Designing a minibinder against archaeal Gar1

The surface of Gar1 covered by this binder is a patch of beta strands and an adjoining loop, where aromatic and aliphatic side chains lie among charged ones. The target is the archaeal form of Gar1, a protein of the H/ACA RNA-protein complex, and the binder is a 94-residue miniprotein. Every structure and every effect on binding described here is computed rather than measured.

Target sequence: MKRLGKVIHVDNKGNLIVRRESTKEKEVSIKLNSVVMNKNKKKIGKIQDVFGPVKNPYISVRVFKSINNLYKLKNEKVYISGR

Starting binder sequence: MPEKIFDVPLPPRPPDTEAEVLEIRLYLRVRAAAEAELGRPLRPIGGEEIPKPDHVLMIAEYRDADGRTYTARVIVYLDEDGDPASARVRLREN

Here is the predicted structure of the unmutated complex.
């Protein structure tokens, strides 16, 4: 798993907004529709949008309907598949 | 196409709202306004902010479904608390 960033906001539509930390690799290799997971490898949603500053983008994650208590995800780190 | 110049309304900061949420709102409102001006969906492909003493210069880049790219140069005016209060966009096709 690769770290995507930290959930900083839950918007009005129930999407998670993740702030990507400044990456040590400088590459912005965030692909739309990539599956997002929590630290326990539970799938929580898919990337639907990437916006904001190139070096520290905001990432919108469309959350799967099975996920409850979205506000408890605020401040949690989230991940994507490494390979 | 000719350069388009338009204003983006920025409502007051909601209670108990962090400044970063205002920045998220700014990017989303600017793109939505640019989409409305062009009549087409836009995908963000770049962004930068350059703070100035009494405003922020924001540069946003977009791509449409046909591969055209656009640059939005945005002057974000701040209120007395340093919060975004209004924005003026100059939108140009590259």
């Amino acid at each position: 798993m690769k770290r995507l960033g930290k959930v900083i906001h839950v918007d009005n539509k129930g999407n998670l907004i993740v702030r990507r930390e400044s990456t040590k690799e400088k590459e912005v290799s965030i692909k739309l529709n990539s599956v997002v997971m929590n630290k326990n490898k539970k799938k929580i949603g898919k990337i639907q949008d990437v916006f904001g500053p190139v070096k520290n983008p905001y990432i919108s994650v469309r959350v799967f309907k099975s996920i409850n208590n979205l506000y408890k995800l605020k401040n949690e780190k989230v991940y994507i598949s490494g390979r | 196409m000719p350069e388009k110049i338009f204003d983006v309304p920025l409502p007051p900061r909601p209670p108990d709202t962090e400044a970063e949420v205002l920045e998220i709102r700014l990017y989303l409102r600017v793109r939505a306004a640019a989409e409305a001006e062009l009549g087409r969906p836009l995908r963000p492909i770049g962004g930068e902010e350059i703070p100035k003493p009494d405003h922020v210069l924001m540069i946003a880049e977009y791509r449409d479904a046909d591969g055209r790219t656009y640059t939005a140069r945005v002057i974000v005016y701040l209120d007395e608390d340093g919060d975004p209060a209004s924005a003026r966009v100059r939108l140009r096709e590259n």

At the start, the binder's first helix lies across target I8, H9, I17, F51 and Y58 and forms salt bridges with target R19 and D49. Its second strand touches target F51 and makes a backbone hydrogen bond with target V54. Each round applies one or more swaps to the incumbent, meaning the best design so far, and is judged against it.

Round 1. With V21N+I24Y+E48L, predicted affinity falls. On the binder helix, N21 touches target I8 where valine touched H9, and Y24 adds target H9 to the contacts isoleucine made. Strand position 48 gives up only a glancing touch on target P53. Binder E20, though unchanged, loses its salt bridge to target R19 and its packing on I8 and Y58. That disturbance may explain the loss, but no single swap can be blamed.

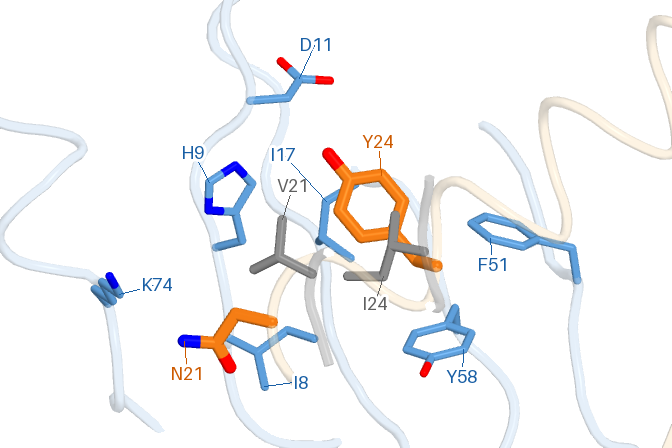
Binder swaps I24Y and V21N near target I8, H9, I17, F51 and Y58, with old side chains gray, new ones orange and target residues blue. Each close-up shows one of several predicted models, with close polar atoms joined by dashes; the description keeps to bonds found in a majority of the models.

Round 2. R25E is expected to enhance affinity. The arginine at this helix position has no lasting contact with the target, whereas glutamate hydrogen bonds to target H9. Binder I24 also gains packing against target I8 and H9. A carboxylate is a good acceptor for a histidine ring NH, and the new bond plausibly settles the helix against this strand. R25E is carried forward.

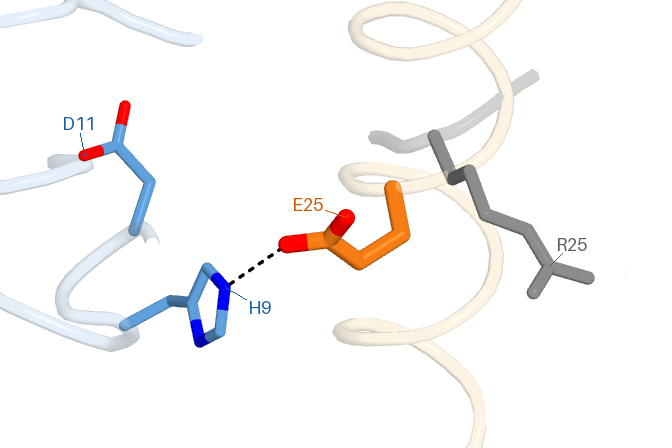
Binder swap R25E beside target H9 and D11.

Round 3. E49L leaves predicted affinity about the same. Binder E49, on the second strand, only grazes target P53, and leucine finds no steady partner. Little contact is at stake, and the swap is not kept.

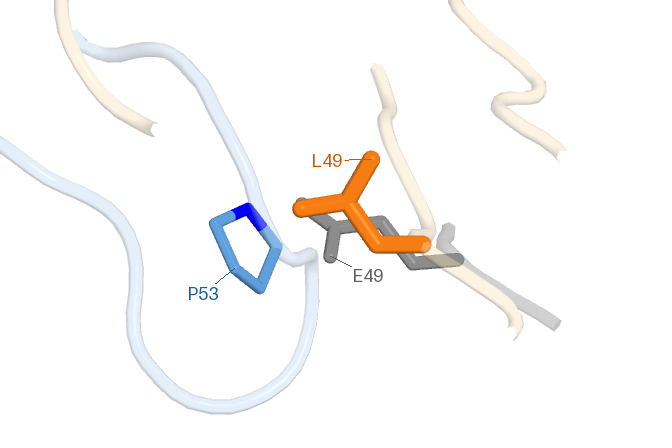
Binder swap E49L beside target P53.

Round 4. Y27I makes the modelled interaction much weaker. From the helix, the tyrosine spans target F51, G52 and P53, while isoleucine reaches only F51. Binder E23 also loses its hold on target Y58, and binder I24 on target H9. A flat ring probably suits this spot because it can lie over the exposed glycine backbone and the proline, which a short branched chain cannot cover.

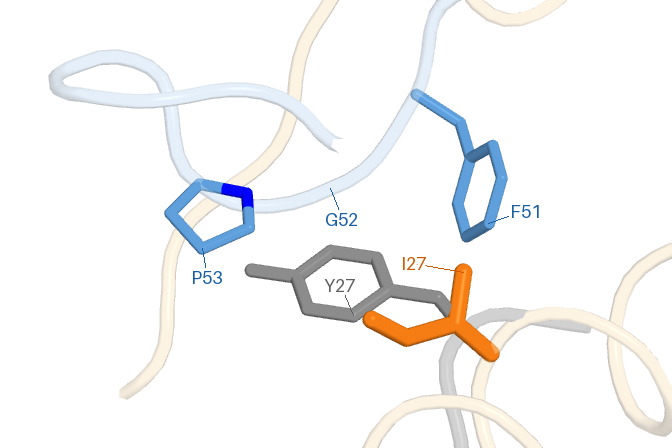
Binder swap Y27I with target F51, G52 and P53.

Round 5. Predicted affinity rises with E23V. The glutamate on the helix packs against target Y58 and hydrogen bonds to it, yet valine makes no persistent target contact, so the contacts do not explain the gain. A hydrogen bond seen in a model is evidently not always worth preserving. The incumbent now carries E23V+R25E.

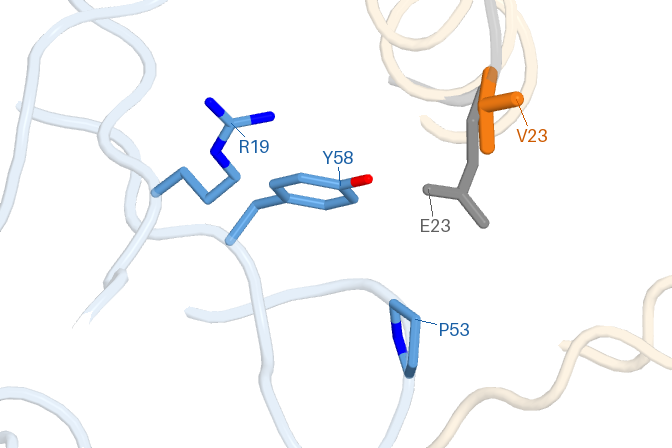
Binder swap E23V with target R19, P53 and Y58.

Round 6. V21Y is predicted to be very harmful. Both side chains rest against target H9, but with tyrosine present, binder E20 stops packing on target R19. The ring adds bulk without finding a new partner and may nudge this end of the helix out of place.

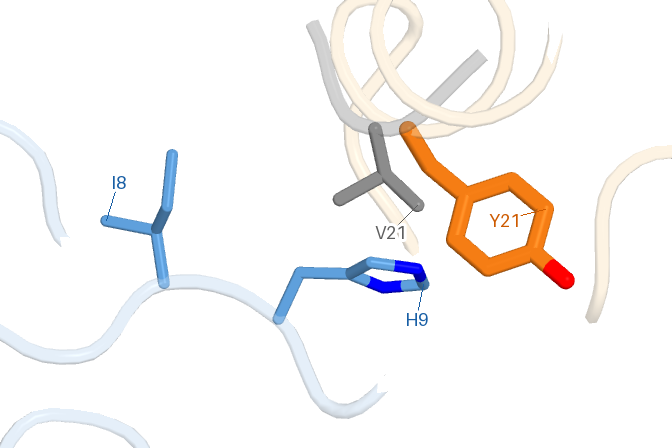
Binder swap V21Y near target I8 and H9.

Round 7. E20D+I24W+E48I is expected to reduce affinity sharply. In the incumbent, binder E20 forms a salt bridge with target R19 and a hydrogen bond with Y58, binder I24 nestles among target I8, H9, I17, F51 and Y58, and binder E48 is peripheral. The variant cannot be placed reliably on the target, so its contacts are unknown. A shortened acid and an oversized central side chain are both plausible causes.

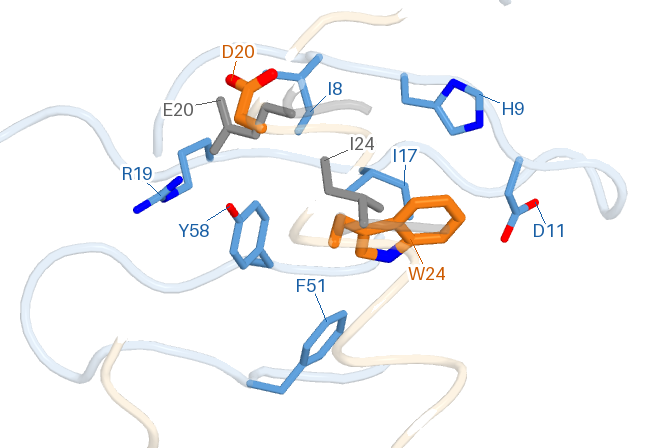
Binder swaps I24W and E20D with target I8, H9, I17, R19, F51 and Y58.

Round 8. P44S is predicted to be harmless, though no improvement. Serine sits against target F51 just as proline does, which suggests that this strand position does not need the proline ring. The incumbent stays as it is.

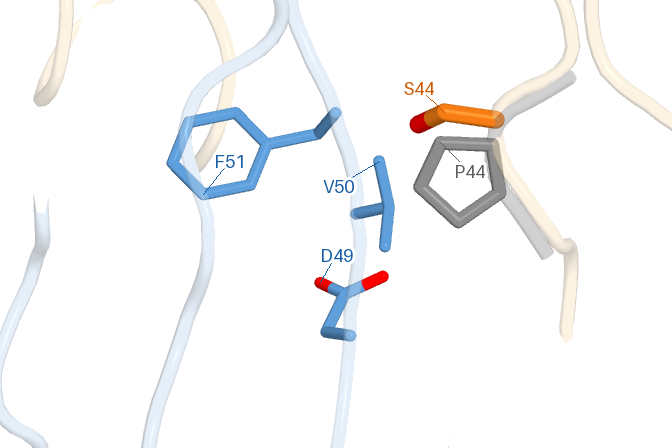
Binder swap P44S beside target D49, V50 and F51.

Round 9. With I24Y alone, predicted affinity falls steeply. Tyrosine keeps the contacts with target H9, I17, F51 and Y58 but misses I8. Hydrogen bonds vanish on either side, from binder E20 to target Y58 and from binder E25 to target H9, and new packing by binder V23 and E49 does not compensate. The likely reading is that the ring is too large to let the helix sit where its polar neighbours can bond.

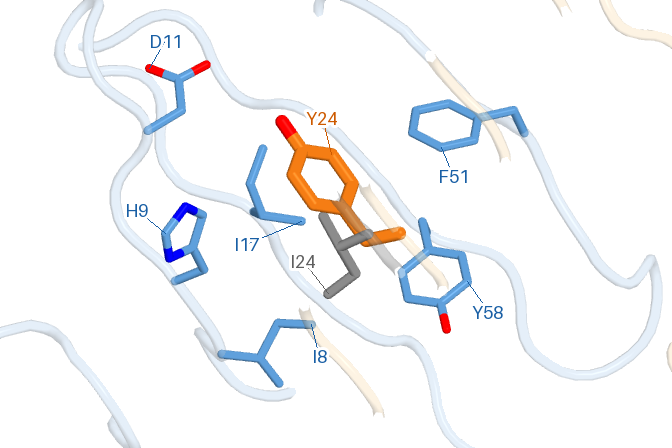
Binder swap I24Y among target I8, H9, I17, F51 and Y58.

Round 10. The modelled interaction gets far weaker with L22F+Y27S+G47A. Helix position 22 has no steady target contact before or after. Binder S27 keeps target F51 but lets go of G52 and P53. On the strand, binder G47 has backbone hydrogen bonds to target G52 and V54 in this incumbent, and alanine loses the V54 bond while packing on G52. Round 4 makes the missing tyrosine a strong suspect, although the swaps are not separated here.

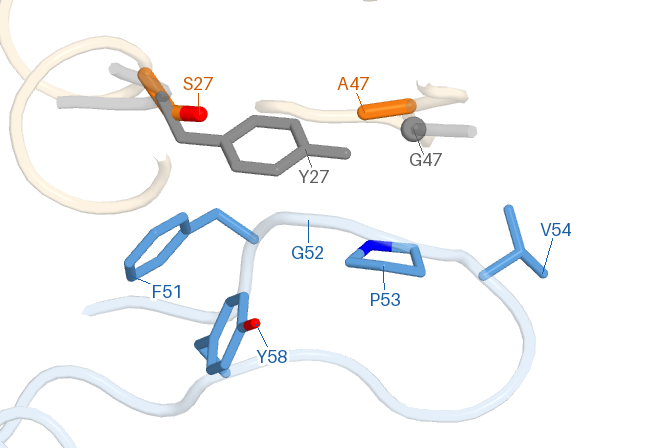
Binder swaps G47A and Y27S with target F51, G52, P53 and V54.

Round 11. E25D+L28E+E49A is expected to reduce affinity greatly. The incumbent uses binder E25 to bond with target H9 and binder L28 to cover target F51, while the variant has no dependable modelled position. Placing a charge against a phenylalanine is probably costly, since a carboxylate must shed water to sit there, and aspartate may be too short to reach the histidine. Neither idea is tested alone.

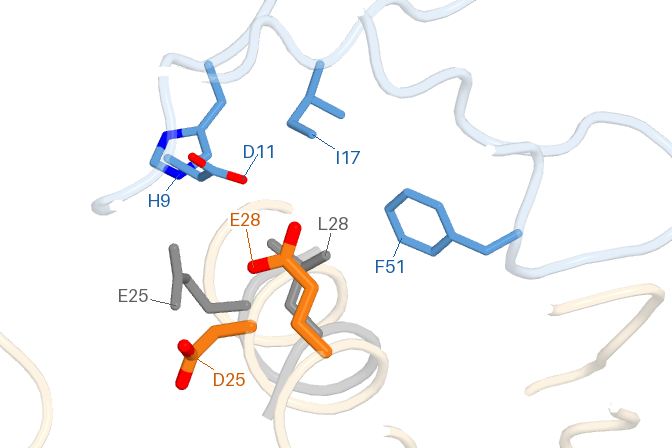
Binder swaps L28E and E25D with target H9, D11, I17 and F51.

Round 12. E25H brings a large fall in predicted affinity. Histidine merely brushes target H9, so the glutamate's hydrogen bond is gone, and binder E20 also loses its packing on target R19. Together with the original arginine, this suggests that polarity is not enough at position 25, and that a carboxylate with glutamate's reach suits it better.

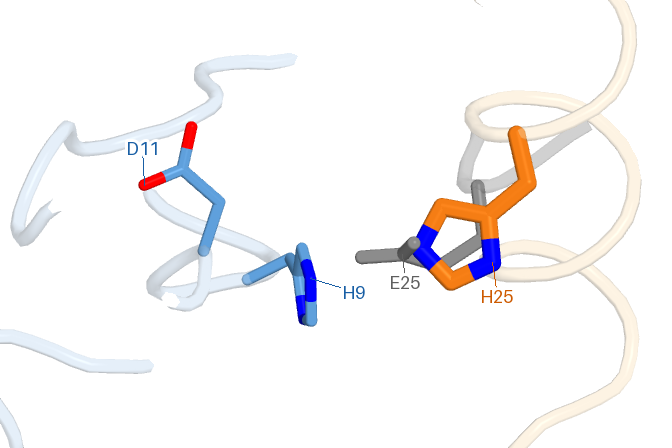
Binder swap E25H beside target H9 and D11.

Round 13. R43G+G47A+E49D, all on the second strand, is predicted to be harmful. Binder position 43 has no steady target contact in either design, and binder position 49 loses only a faint touch on target P53. Binder A47 retains the backbone bonds to target G52 and V54 and adds packing on G52. The contacts offer no clear cause, though a flexible glycine at 43 might destabilize the strand.

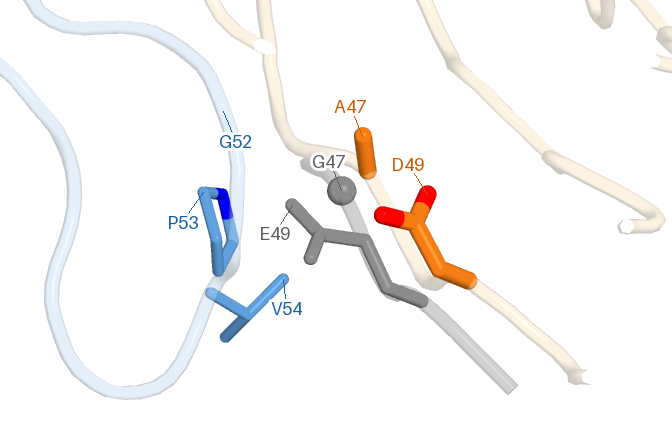
Binder swaps G47A and E49D near target G52, P53 and V54.

Round 14. After R31I, the modelled interaction is much weaker. Arginine extends from the helix to form a salt bridge with target D49, whereas isoleucine makes no lasting target contact. Binder I24 also slips off target H9. The shorter side chain seems to remove an anchor and supply nothing in its place.

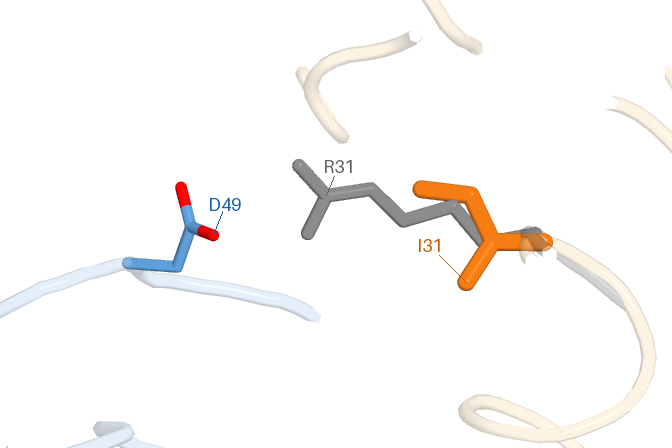
Binder swap R31I near target D49.

Round 15. Predicted affinity falls markedly with V21T+P44M+E49V. Binder T21 still meets target H9, and binder V49 loses a marginal contact with target P53. Binder M44 reaches target G52 as well as F51, but binder G47 loses its backbone bonds to target G52 and V54, and binder E20 no longer packs on target R19. The longer methionine may pry the strand from the target loop, although the other swaps could contribute.

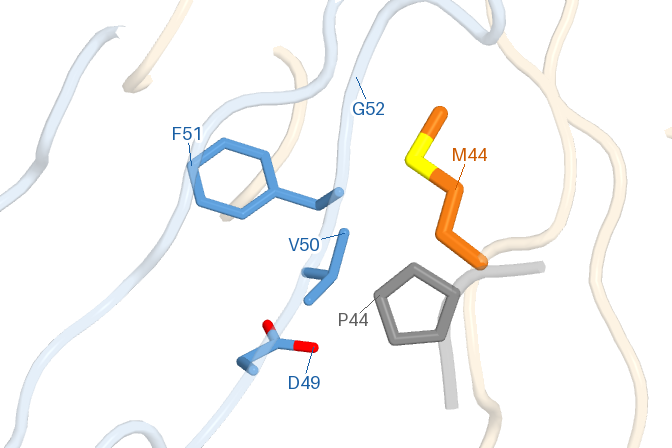
Binder swap P44M with target D49, V50, F51 and G52.

Round 16. R31W+P44S+E49W is predicted to be helpful. Binder W31 trades the salt bridge for packing on target D49 and F51. Binder S44 stays against target F51, and binder W49 only skims target P53, as glutamate did. Tryptophan at 31 is the likeliest contributor, since it alone gains a partner and P44S was neutral by itself, but it is not isolated. Read with round 14, this suggests that position 31 needs reach more than charge. All three swaps enter the incumbent.

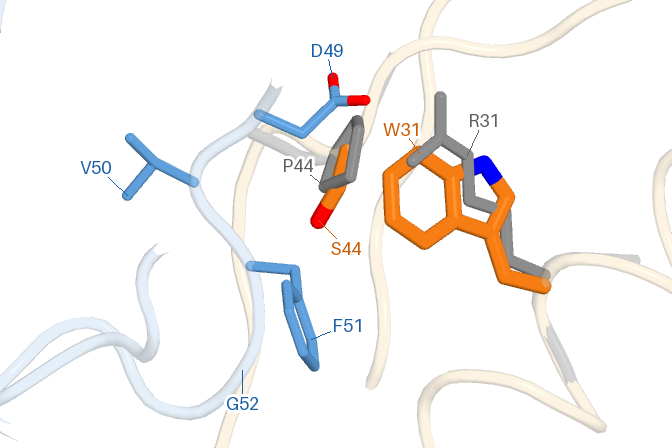
Binder swaps P44S and R31W with target D49, V50, F51 and G52.

Round 17. E20I+I24F+L28R is expected to reduce affinity severely. No trustworthy arrangement of the complex emerges, so only the old contacts can guide interpretation. The swaps remove the acid that engages target R19 and Y58, enlarge the central isoleucine, and put a charge where leucine covered target F51. Any of these could be responsible.

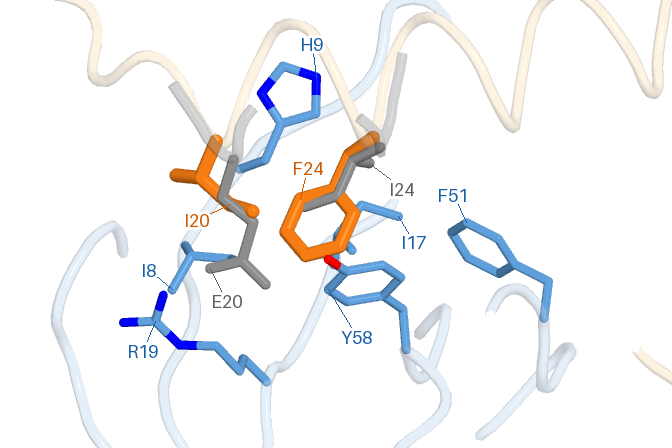
Binder swaps I24F and E20I, with the variant laid onto the earlier design's pose, near target I8, H9, I17, R19, F51 and Y58.

Round 18. R43K leaves the modelled interaction essentially unchanged. In the current incumbent, binder R43 on the strand forms a salt bridge with target D49 and a hydrogen bond to the backbone of target Q48. Lysine keeps only the salt bridge, so the backbone bond appears dispensable. The incumbent retains arginine.

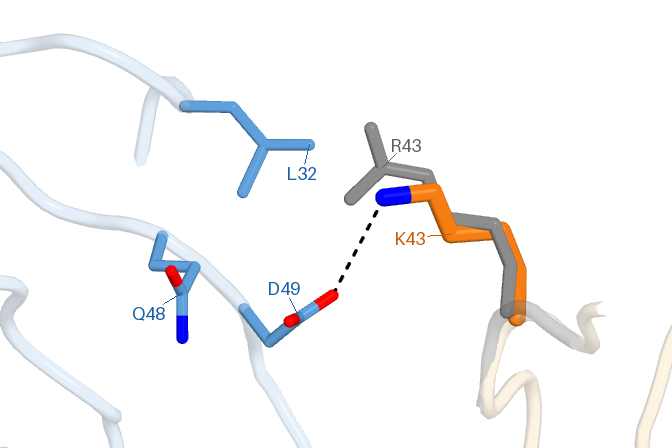
Binder swap R43K with target L32, Q48 and D49.

The best design overall is the incumbent from round 16, which carries E23V+R25E+R31W+P44S+E49W. Its predicted affinity is far higher than that of the starting binder, and its interface is modelled with confidence.

Final binder sequence: MPEKIFDVPLPPRPPDTEAEVLVIELYLRVWAAAEAELGRPLRSIGGEWIPKPDHVLMIAEYRDADGRTYTARVIVYLDEDGDPASARVRLREN

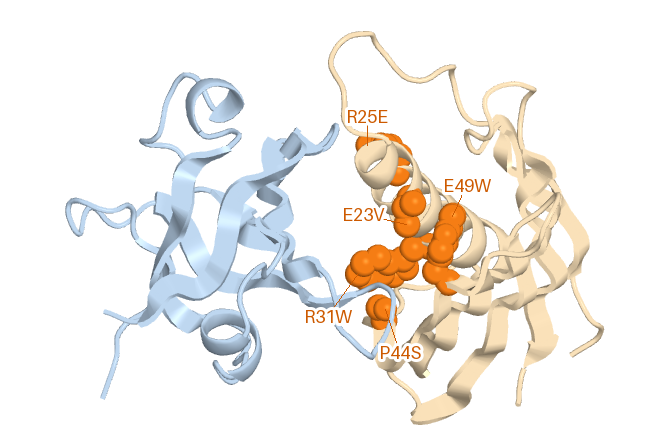
The whole final complex, with the target pale blue, the binder pale orange and the side chains that differ from the start shown as orange spheres.

On this face of Gar1, the predictions favor a helix with a closely fitted hydrophobic centre. Binder position 24 does best with isoleucine, set among target I8, H9, I17, F51 and Y58, and position 21 with a small side chain such as valine. Around target F51, the favored binder residues are a tyrosine at 27 that also covers target G52 and P53, a leucine at 28, and a side chain at 31 long enough to reach target D49, with tryptophan in the best design.

Polar contacts frame that centre. The predictions favor binder glutamates at 25, for target H9, and at 20, for target R19 and Y58, although positions 20 and 28 are only changed in combinations. Valine is preferred to glutamate at 23. Along the binder strand, the best model has a compact residue at 44, glycine at 47 bonded to the backbone of target V54, and arginine at 43 paired with target D49, where lysine serves about as well. Binder position 49 makes little contact and appears tolerant. The predictions argue against bulky rings at 21 or 24, shorter side chains at 27 or 31, and, less certainly, a charge at 28 or any change that separates the strand from the target loop.